# Sequence changes in a nanobody designed against phosphoribosylformylglycinamidine synthase I

The nanobody covered a surface of archaeal phosphoribosylformylglycinamidine synthase I made up of a glutamate-rich helical segment with an exposed isoleucine, an adjoining strand, and loops bearing both charged and nonpolar side chains.

Target sequence: MKSKIWDKLAKFAREGRPILGICNGFQVLVELGLLPGLSYGEYPAVALAPNLSARFETRWVYLRHVNKGKCIFTKSLGNSLVRMPVAHIEGRFMARDEKVLERLIENDQLVFTYAKPDGSPAEGEYPYNPNGSTLDIAGICNEEGNIMGLMPHPERAIYSWQLPEKRSENGYADGMKIFRNMIDYIRKSRM

Starting binder sequence: EVQLVESGGGVVQPGGSLRLSCAASGFISSDYVMYWYRQAAGIERELIAAILPDDTKLYVDSVKGRFTISRDNSENTMYLQMNSLRAEDTGLYYCATSKVSIRGGSKKYWGQGTLVTVSS

This is the structural model for those sequences.
């Protein structure tokens, strides 16, 4: 798998094209070394390990957007709190060491962190952090910002009617913002 | 050049509270992240909390719900409020800072540390 898929994905990435890894896709991008995609240091730098609960977690989570503008998929989100569902058994983000975590922070490669409904940090508290991810990390991007991976499913939060709470029947949900930003990026790149 | 000075360390009984301060001098802009680290005897220094430029606060699991990081930009000072202290919180506490860079690569600045001892 790695040899054929790696070559195509690496070419895509070098061309500056967008790659979005959702759940299993995030796990694949980590396995291939495309995330976090650090310019130096040892591979692998991060992992997605079994959930601390040792169970398959299916729930809607709150996410705080923490990226300052590097990630092309989330440039429009600012300091927003968003909602997306998770459905995984191996979602626990871990870094090889604290230097990797420091690099992710300093390089603006953190994208989403798990949060409480009021936007405050989950602080590892289940079920707000559903898997035990280090520093509540739910999603990251590579150093260039054209590859993003996350455990929540933005494709399951496109329309407001997909949300678990009763809401207005019209409009978009927070996952649509991810795909809209990707489309906007592609359109600008074709100019 | 940035210089950092920690203060507020001391001796406290288990269950007690301390408030650490980290005063910065020199140039610090709004795109700096501030960190707290601790180092127990015989152990490598470990990250325990960070506050990002947008005030997003990150905590490791061992301090969750007990420690609160905050910052006063008008005083160029970061704080760590430590509640419900335990013996394992004993150690030398360092503040640090670095610029968050979309381009990557940043110099990290460290304080000298302030000692916290939790004992009965």
């Amino acid at each position: 798998m790695k040899s054929k898929i790696w070559d195509k994905l690496a070419k895509f990435a070098r061309e500056g094209r967008p790659i979005l890894g959702i759940c299993n896709g995030f796990q694949v991008l980590v396995e291939l070394g495309l995330l976090p995609g650090l310019s130096y240091g040892e591979y692998p730098a991060v992992a997605l390990a079994p959930n601390l609960s040792a169970r398959f977690e299916t729930r809607w989570v709150y996410l705080r957007h923490v990226n300052k503008g590097k990630c092309i998929f989330t440039k429009s989100l600012g300091n927003s709190l968003v909602r997306m569902p998770v459905a995984h058994i191996e979602g626990r983000f871990m870094a090889r060491d604290e230097k990797v975590l420091e690099r992710l922070i300093e390089n603006d490669q953190l994208v989403f962190t798990y949060a409480k409904p009021d936007g405050s940090p989950a602080e590892g508290e289940y079920p707000y952090n559903p898997n035990g991810s280090t520093l509540d990390i739910a999603g990251i991007c590579n150093e260039e910002g054209n590859i993003m991976g996350l455990m929540p499913h933005p494709e399951r939060a496109i329309y407001s009617w997909q949300l678990p709470e009763k809401r207005s029947e019209n409009g978009y949900a927070d996952g649509m913002k991810i795909f809209r930003n990707m489309i906007d990026y592609i359109r600008k790149s074709r100019m | 050049e940035v210089q950092l000075v920690e203060s507020g360390g001391g001796v406290v009984q288990p269950g007690g509270s301390l408030r650490l301060s980290c005063a910065a001098s020199g140039f610090i802009s709004s795109d700096y992240v501030m960190y707290w680290y601790r180092q127990a005897a015989g152990i490598e220094r470990e990250l325990i909390a960070a506050i990002l430029p947008d005030d997003t606060k990150l905590y490791v699991d061992s301090v969750k719900g007990r420690f609160t990081i905050s910052r006063d930009n008008s005083e160029n000072t970061m704080y760590l409020q430590m509640n419900s202290l335990r013996a394992e919180d004993t150690g030398l506490y360092y503040c640090a800072t670095s610029k968050v860079s979309i381009r990557g690569g940043s110099k990290k600045y460290w304080g000298q540390g302030t000692l916290v001892t939790v004992s009965s």

All structures and binding outcomes here were computed, with no experimental measurement behind them. Residues are numbered sequentially along each chain, not by an antibody scheme. Each step was made from, and compared with, the best sequence up to that point, called the working design.

## 1. D31Y

After D31Y, the binder was predicted to bind far more loosely. Asp31, in the binder's CDR1, had made no steady target contact, and the tyrosine variant could not be placed reliably on the target. Added bulk or the missing negative charge may have mattered, but the contacts did not explain the result. The change was dropped.

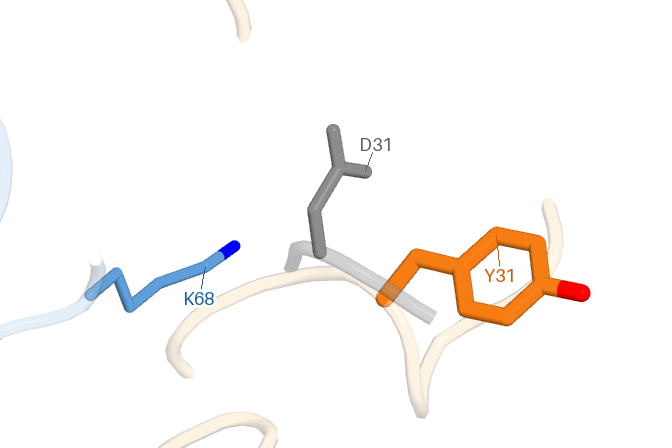
D31Y, laid onto the earlier design's pose near target Lys68, with the old side chain in gray, the new one in orange and the target in blue. Each close-up shows one of several predicted models, with close polar atoms joined by dashes; the description keeps to bonds found in a majority of the models.

## 2. V33I

Once V33I was in the sequence, predicted affinity was lower. Val33 of CDR1 had rested against target Ile105, whereas the isoleucine variant had no well-defined binding position. Isoleucine is only one methylene group larger, so this nonpolar contact may have had little room to spare. Valine was retained.

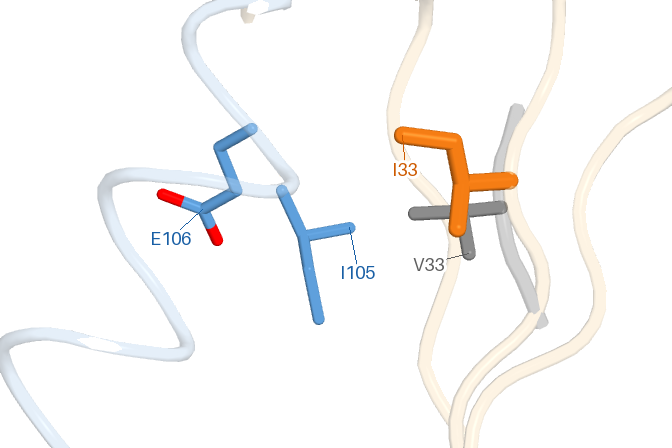
V33I with target Ile105 and Glu106.

## 3. D54N

Incorporating D54N greatly boosted computed affinity. Asp54 of CDR2 had only grazed target Arg64, His65, Val66 and Asn79. Asparagine made a backbone hydrogen bond to Arg64, hydrogen-bonded to the backbone of His65 and lay against Asn79. Its neutral amide can donate hydrogen bonds, as a carboxylate cannot, which probably suited this strand. Elsewhere, binder Asp31 gained a salt bridge with target Lys68, and binder Leu58 reached target Ile105. This variant became the working design.

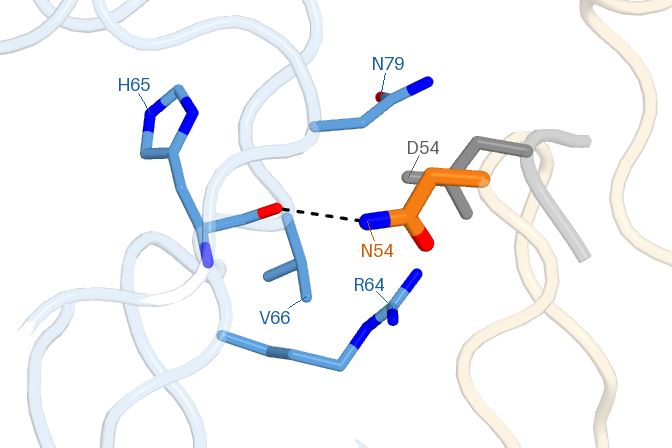
D54N with target Arg64, His65, Val66 and Asn79.

## 4. S106I

Modelled binding to the target under S106I was severely impaired. Ser106 of CDR3 had no consistent partner on the target, and the variant's placement was uncertain, so the contacts offered no explanation. A branched, nonpolar side chain may have disturbed the shape of the loop. Serine was kept.

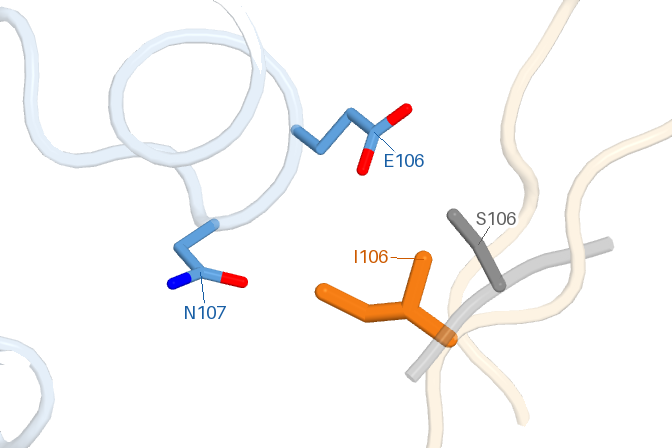
S106I with target Glu106 and Asn107.

## 5. K108S

For the K108S variant, predicted affinity fell sharply relative to the working design. Lys108 of CDR3 had formed a salt bridge with target Glu106, and with serine there, no dependable model of the complex emerged. Serine is short and uncharged, which suggested that a positive charge reaching the acidic helix helped to hold the binder in place. The change was discarded.

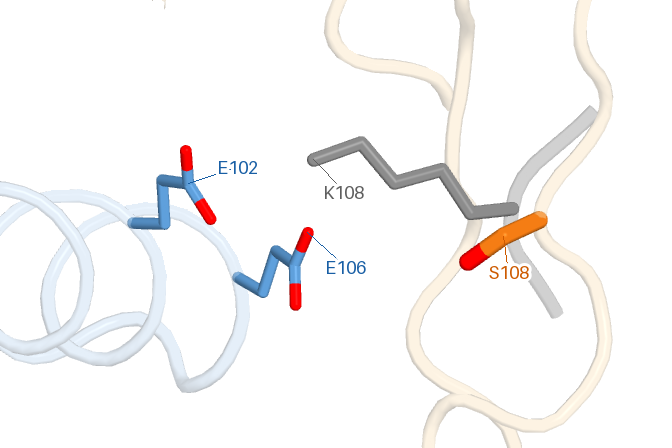
K108S, laid onto the earlier design's pose, with target Glu102 and Glu106.

## 6. T56S/Y59W/S98M

Under T56S/Y59W/S98M, the modelled interface became much weaker. Binder Thr56 had hydrogen-bonded to target Arg64 and leaned on Val66; serine, lacking the methyl group, held neither contact. Binder Tyr59 had lain against target Glu123, which tryptophan only brushed. In contrast, binder Met98 made fuller contact with target Glu106 than serine had.

Elsewhere, binder Tyr35 gained a hydrogen bond to that glutamate, while binder Asn54 and Leu58 lost their packing with target Asn79 and Ile105, respectively. Loosening along CDR2 plausibly outweighed the gains, although no change was tested alone. None was carried forward.

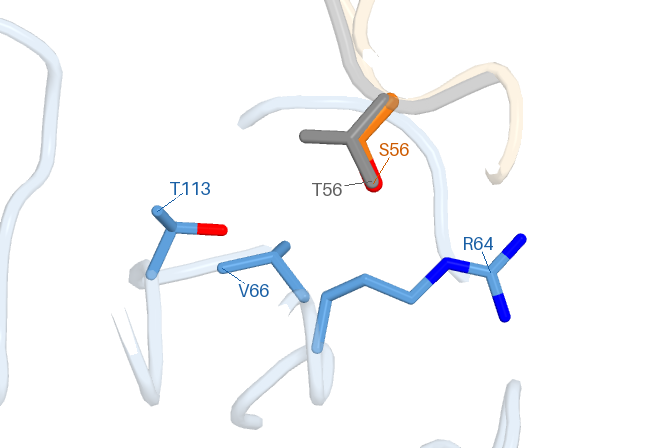
T56S with target Arg64, Val66 and Thr113.

## 7. M34A

After M34A, the binder was expected to bind about as before. Neither side chain at this CDR1 position engaged the target steadily. Binder Asn54 lost its backbone hydrogen bond to target Arg64 and its contact with Asn79, and binder Leu58 parted from target Ile105, suggesting that these particular contacts were dispensable. The working design kept methionine.

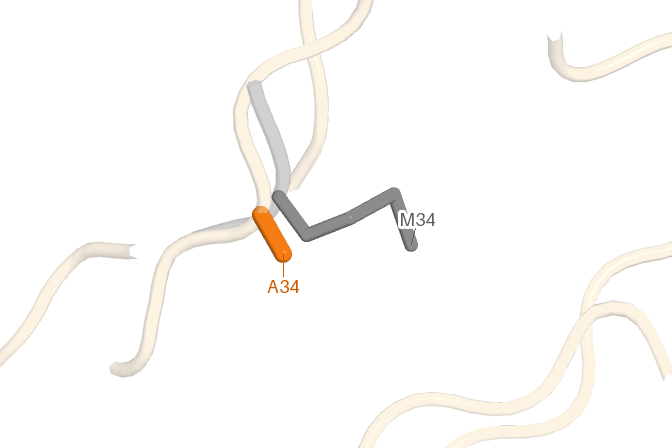
M34A, with no target residue close enough to be drawn.

## 8. K57A

Once K57A was in the sequence, computed affinity was higher. Lysine and alanine at this CDR2 position each made only glancing contact with target Pro121, so the contacts did not account for the gain. Removing a flexible, positive side chain from a segment that bound near target Arg64 may have helped. The change joined D54N in the working design.

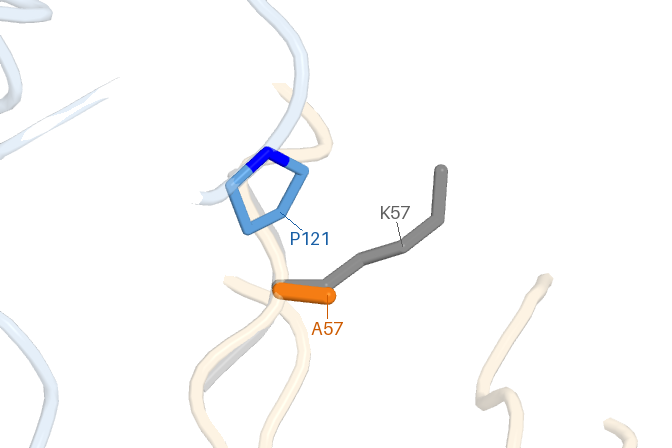
K57A with target Pro121.

## 9. Y59R/S101R/G105Y

Incorporating Y59R/S101R/G105Y reduced predicted affinity. Binder Arg59 kept the packing that tyrosine had made with target Glu123 and added a salt bridge, although binder Gly65 lost its backbone hydrogen bond to the same residue. Binder Arg101 preserved serine's main-chain hydrogen bond with target Glu106. Binder Tyr105 hydrogen-bonded to target Ser39, whereas glycine had merely skimmed target Asn107.

The new polar contacts may not have repaid the cost of desolvating and ordering larger side chains, but the three effects could not be separated. All three changes were dropped.

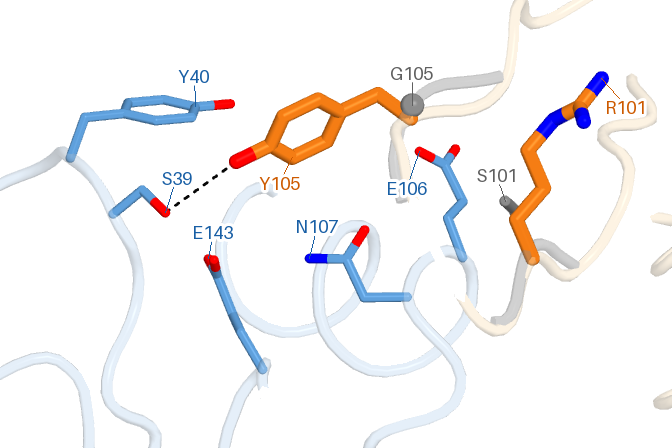
S101R and G105Y with target Ser39, Tyr40, Glu106, Asn107 and Glu143.

## 10. L52T

Binding under L52T was predicted to be impaired. Leu52 of CDR2 had made a nonpolar contact with target Val66, while threonine found no steady partner. Binder Ile102 also lost contact with target Gly69. The shorter, more polar side chain probably could not reach and cover the valine. Leucine was retained.

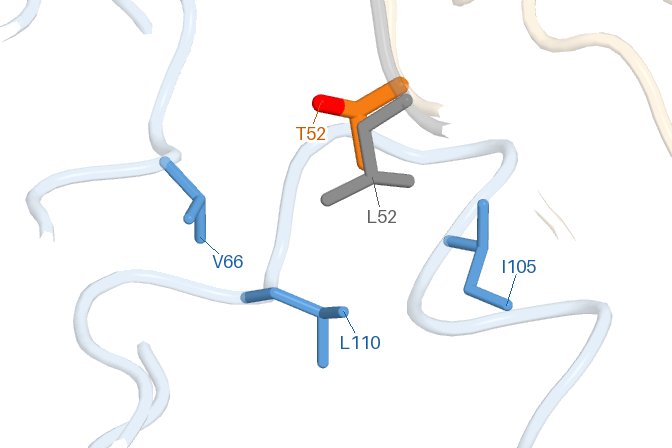
L52T with target Val66, Ile105 and Leu110.

## 11. S98A/K99P/G105Q

For the S98A/K99P/G105Q variant, computed affinity rose relative to the working design. In CDR3, Ala98 settled against target Glu106, which serine had scarcely reached. Binder Pro99, like the lysine before it, only grazed that glutamate, and binder Gln105 had no steady contact where glycine had brushed target Asn107.

Binder Tyr35 gained packing with target Glu106, as did binder Leu52 with target Ile105, while binder Lys64 and Ile102 lost contact with target Gly124 and Gly69, respectively. A closer fit to the helix, or a loop stiffened by proline, could explain the gain, but no single change could be credited. All three entered the working design.

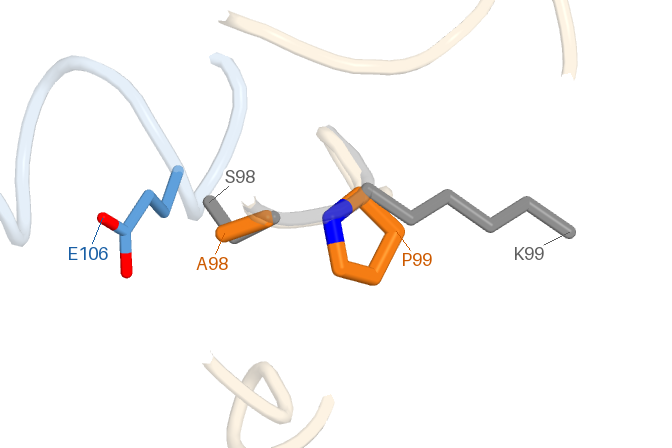
S98A and K99P with target Glu106.

## 12. L58I

Under L58I, the interface was predicted to become weaker. Both leucine and isoleucine at this CDR2 position sat against target Ile105 and Leu135, and binder Asn54 even gained contact with target Val66. The contacts therefore left the decline unexplained, though branching closer to the backbone may have fitted this nonpolar patch less well. The change was not kept.

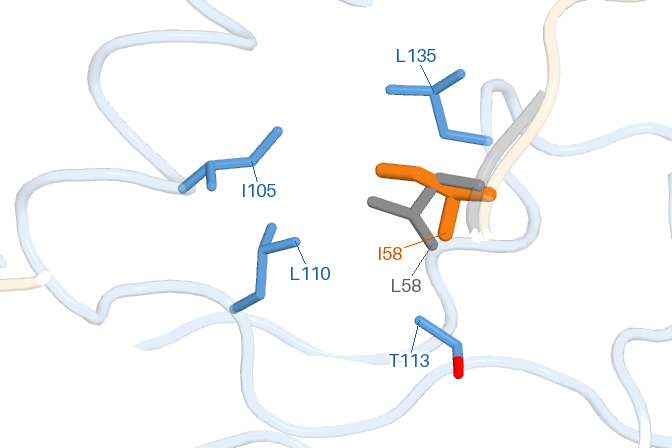
L58I with target Ile105, Leu110, Thr113 and Leu135.

## 13. Y35G/L52W/Y59W

After Y35G/L52W/Y59W, the binder was expected to bind far more loosely. Binder Tyr35 had covered target Ile105 and Glu106 and hydrogen-bonded to the latter, binder Leu52 had bridged target Val66 and Ile105, and binder Tyr59 had rested on target Glu123. The variant could not be positioned with confidence. Glycine may have left a cavity and the tryptophans may have crowded their sites, but their separate contributions were unknown. The working design was unchanged.

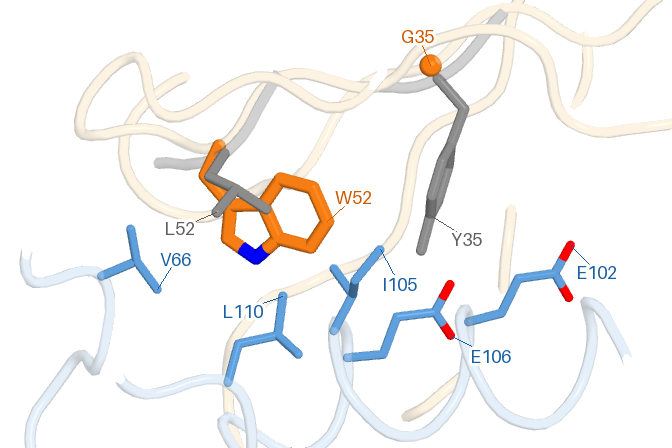
L52W and Y35G, laid onto the earlier design's pose, with target Val66, Glu102, Ile105, Glu106 and Leu110.

## 14. D31V/Y59K/V100K

Once D31V/Y59K/V100K was in the sequence, predicted affinity was much lower. Binder Asp31 had formed a salt bridge with target Lys68, binder Val100 had lain against target Lys68 and Asp108, and binder Tyr59 had contacted target Glu123. No reliable arrangement was found for the variant. Removing an acidic partner of Lys68 while adding a lysine beside it could have turned attraction into repulsion, although Y59K may also have contributed. None of the changes was retained.

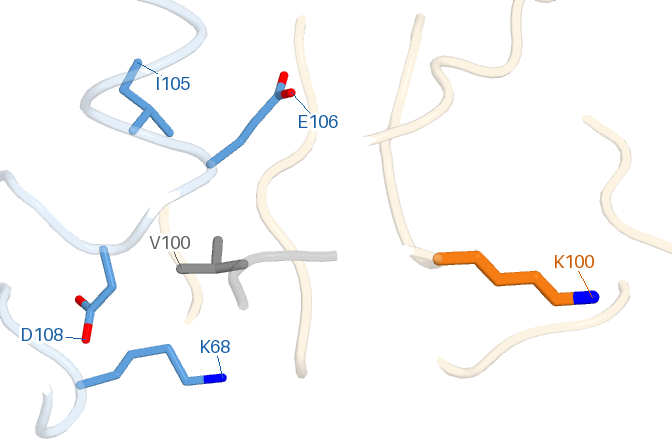
V100K, laid onto the earlier design's pose, with target Lys68, Ile105, Glu106 and Asp108.

## 15. Y35F

Incorporating Y35F did not appreciably alter computed affinity. Binder Phe35 stayed against target Ile105 and Glu106 but lacked tyrosine's hydrogen bond to the glutamate, and binder Leu52 lost contact with Ile105. The ring's packing thus appeared sufficient, perhaps because water could replace the hydroxyl as the glutamate's partner. The working design kept tyrosine.

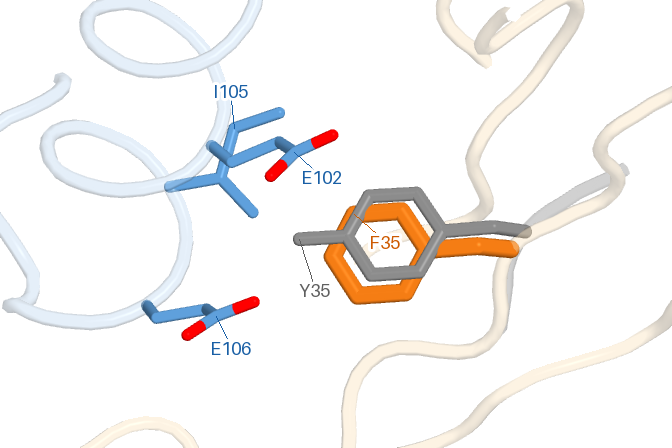
Y35F with target Glu102, Ile105 and Glu106.

## Final design and target preferences

The best design overall came from step 11 and carried D54N/K57A/S98A/K99P/G105Q. It was predicted to bind far better than the starting sequence, and its interface was modelled with confidence.

Final binder sequence: EVQLVESGGGVVQPGGSLRLSCAASGFISSDYVMYWYRQAAGIERELIAAILPNDTALYVDSVKGRFTISRDNSENTMYLQMNSLRAEDTGLYYCATAPVSIRGQSKKYWGQGTLVTVSS

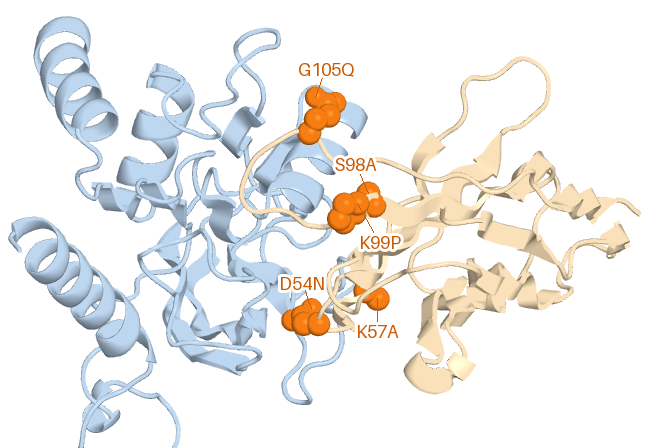
The whole final complex, with the target in pale blue, the binder in pale orange and the side chains that differ from the start as orange spheres.

The predictions favored closely fitted nonpolar side chains over target Val66, Ile105 and Leu135. On the binder, this meant valine at 33, tyrosine or phenylalanine at 35, and leucines at 52 and 58. Around that patch they favored matched charges, with binder Lys108 facing target Glu102 and Glu106 and, on less direct evidence, binder Asp31 facing target Lys68 beside an uncharged Val100.

Along the target strand, the clearest preference was for a neutral amide at binder position 54, able to bond to the backbone of target His65; alanine was also preferred to lysine at binder position 57. Binder Thr56 and Tyr59 supplied further packing, while Ser101 and Ile102 used their backbones to hold target Glu106 and Lys70. Binder Ala98, Pro99 and Gln105 were supported only as a set.

The predictions argued against isoleucine at binder positions 33, 58 and 106, tyrosine at 31, threonine at 52 and serine at 108. Every variant that replaced Tyr59 also fared worse, though always alongside other changes. Overall, the models favored side chains of closely matched size and shape, and added bulk or an extra polar contact did not ensure tighter predicted binding.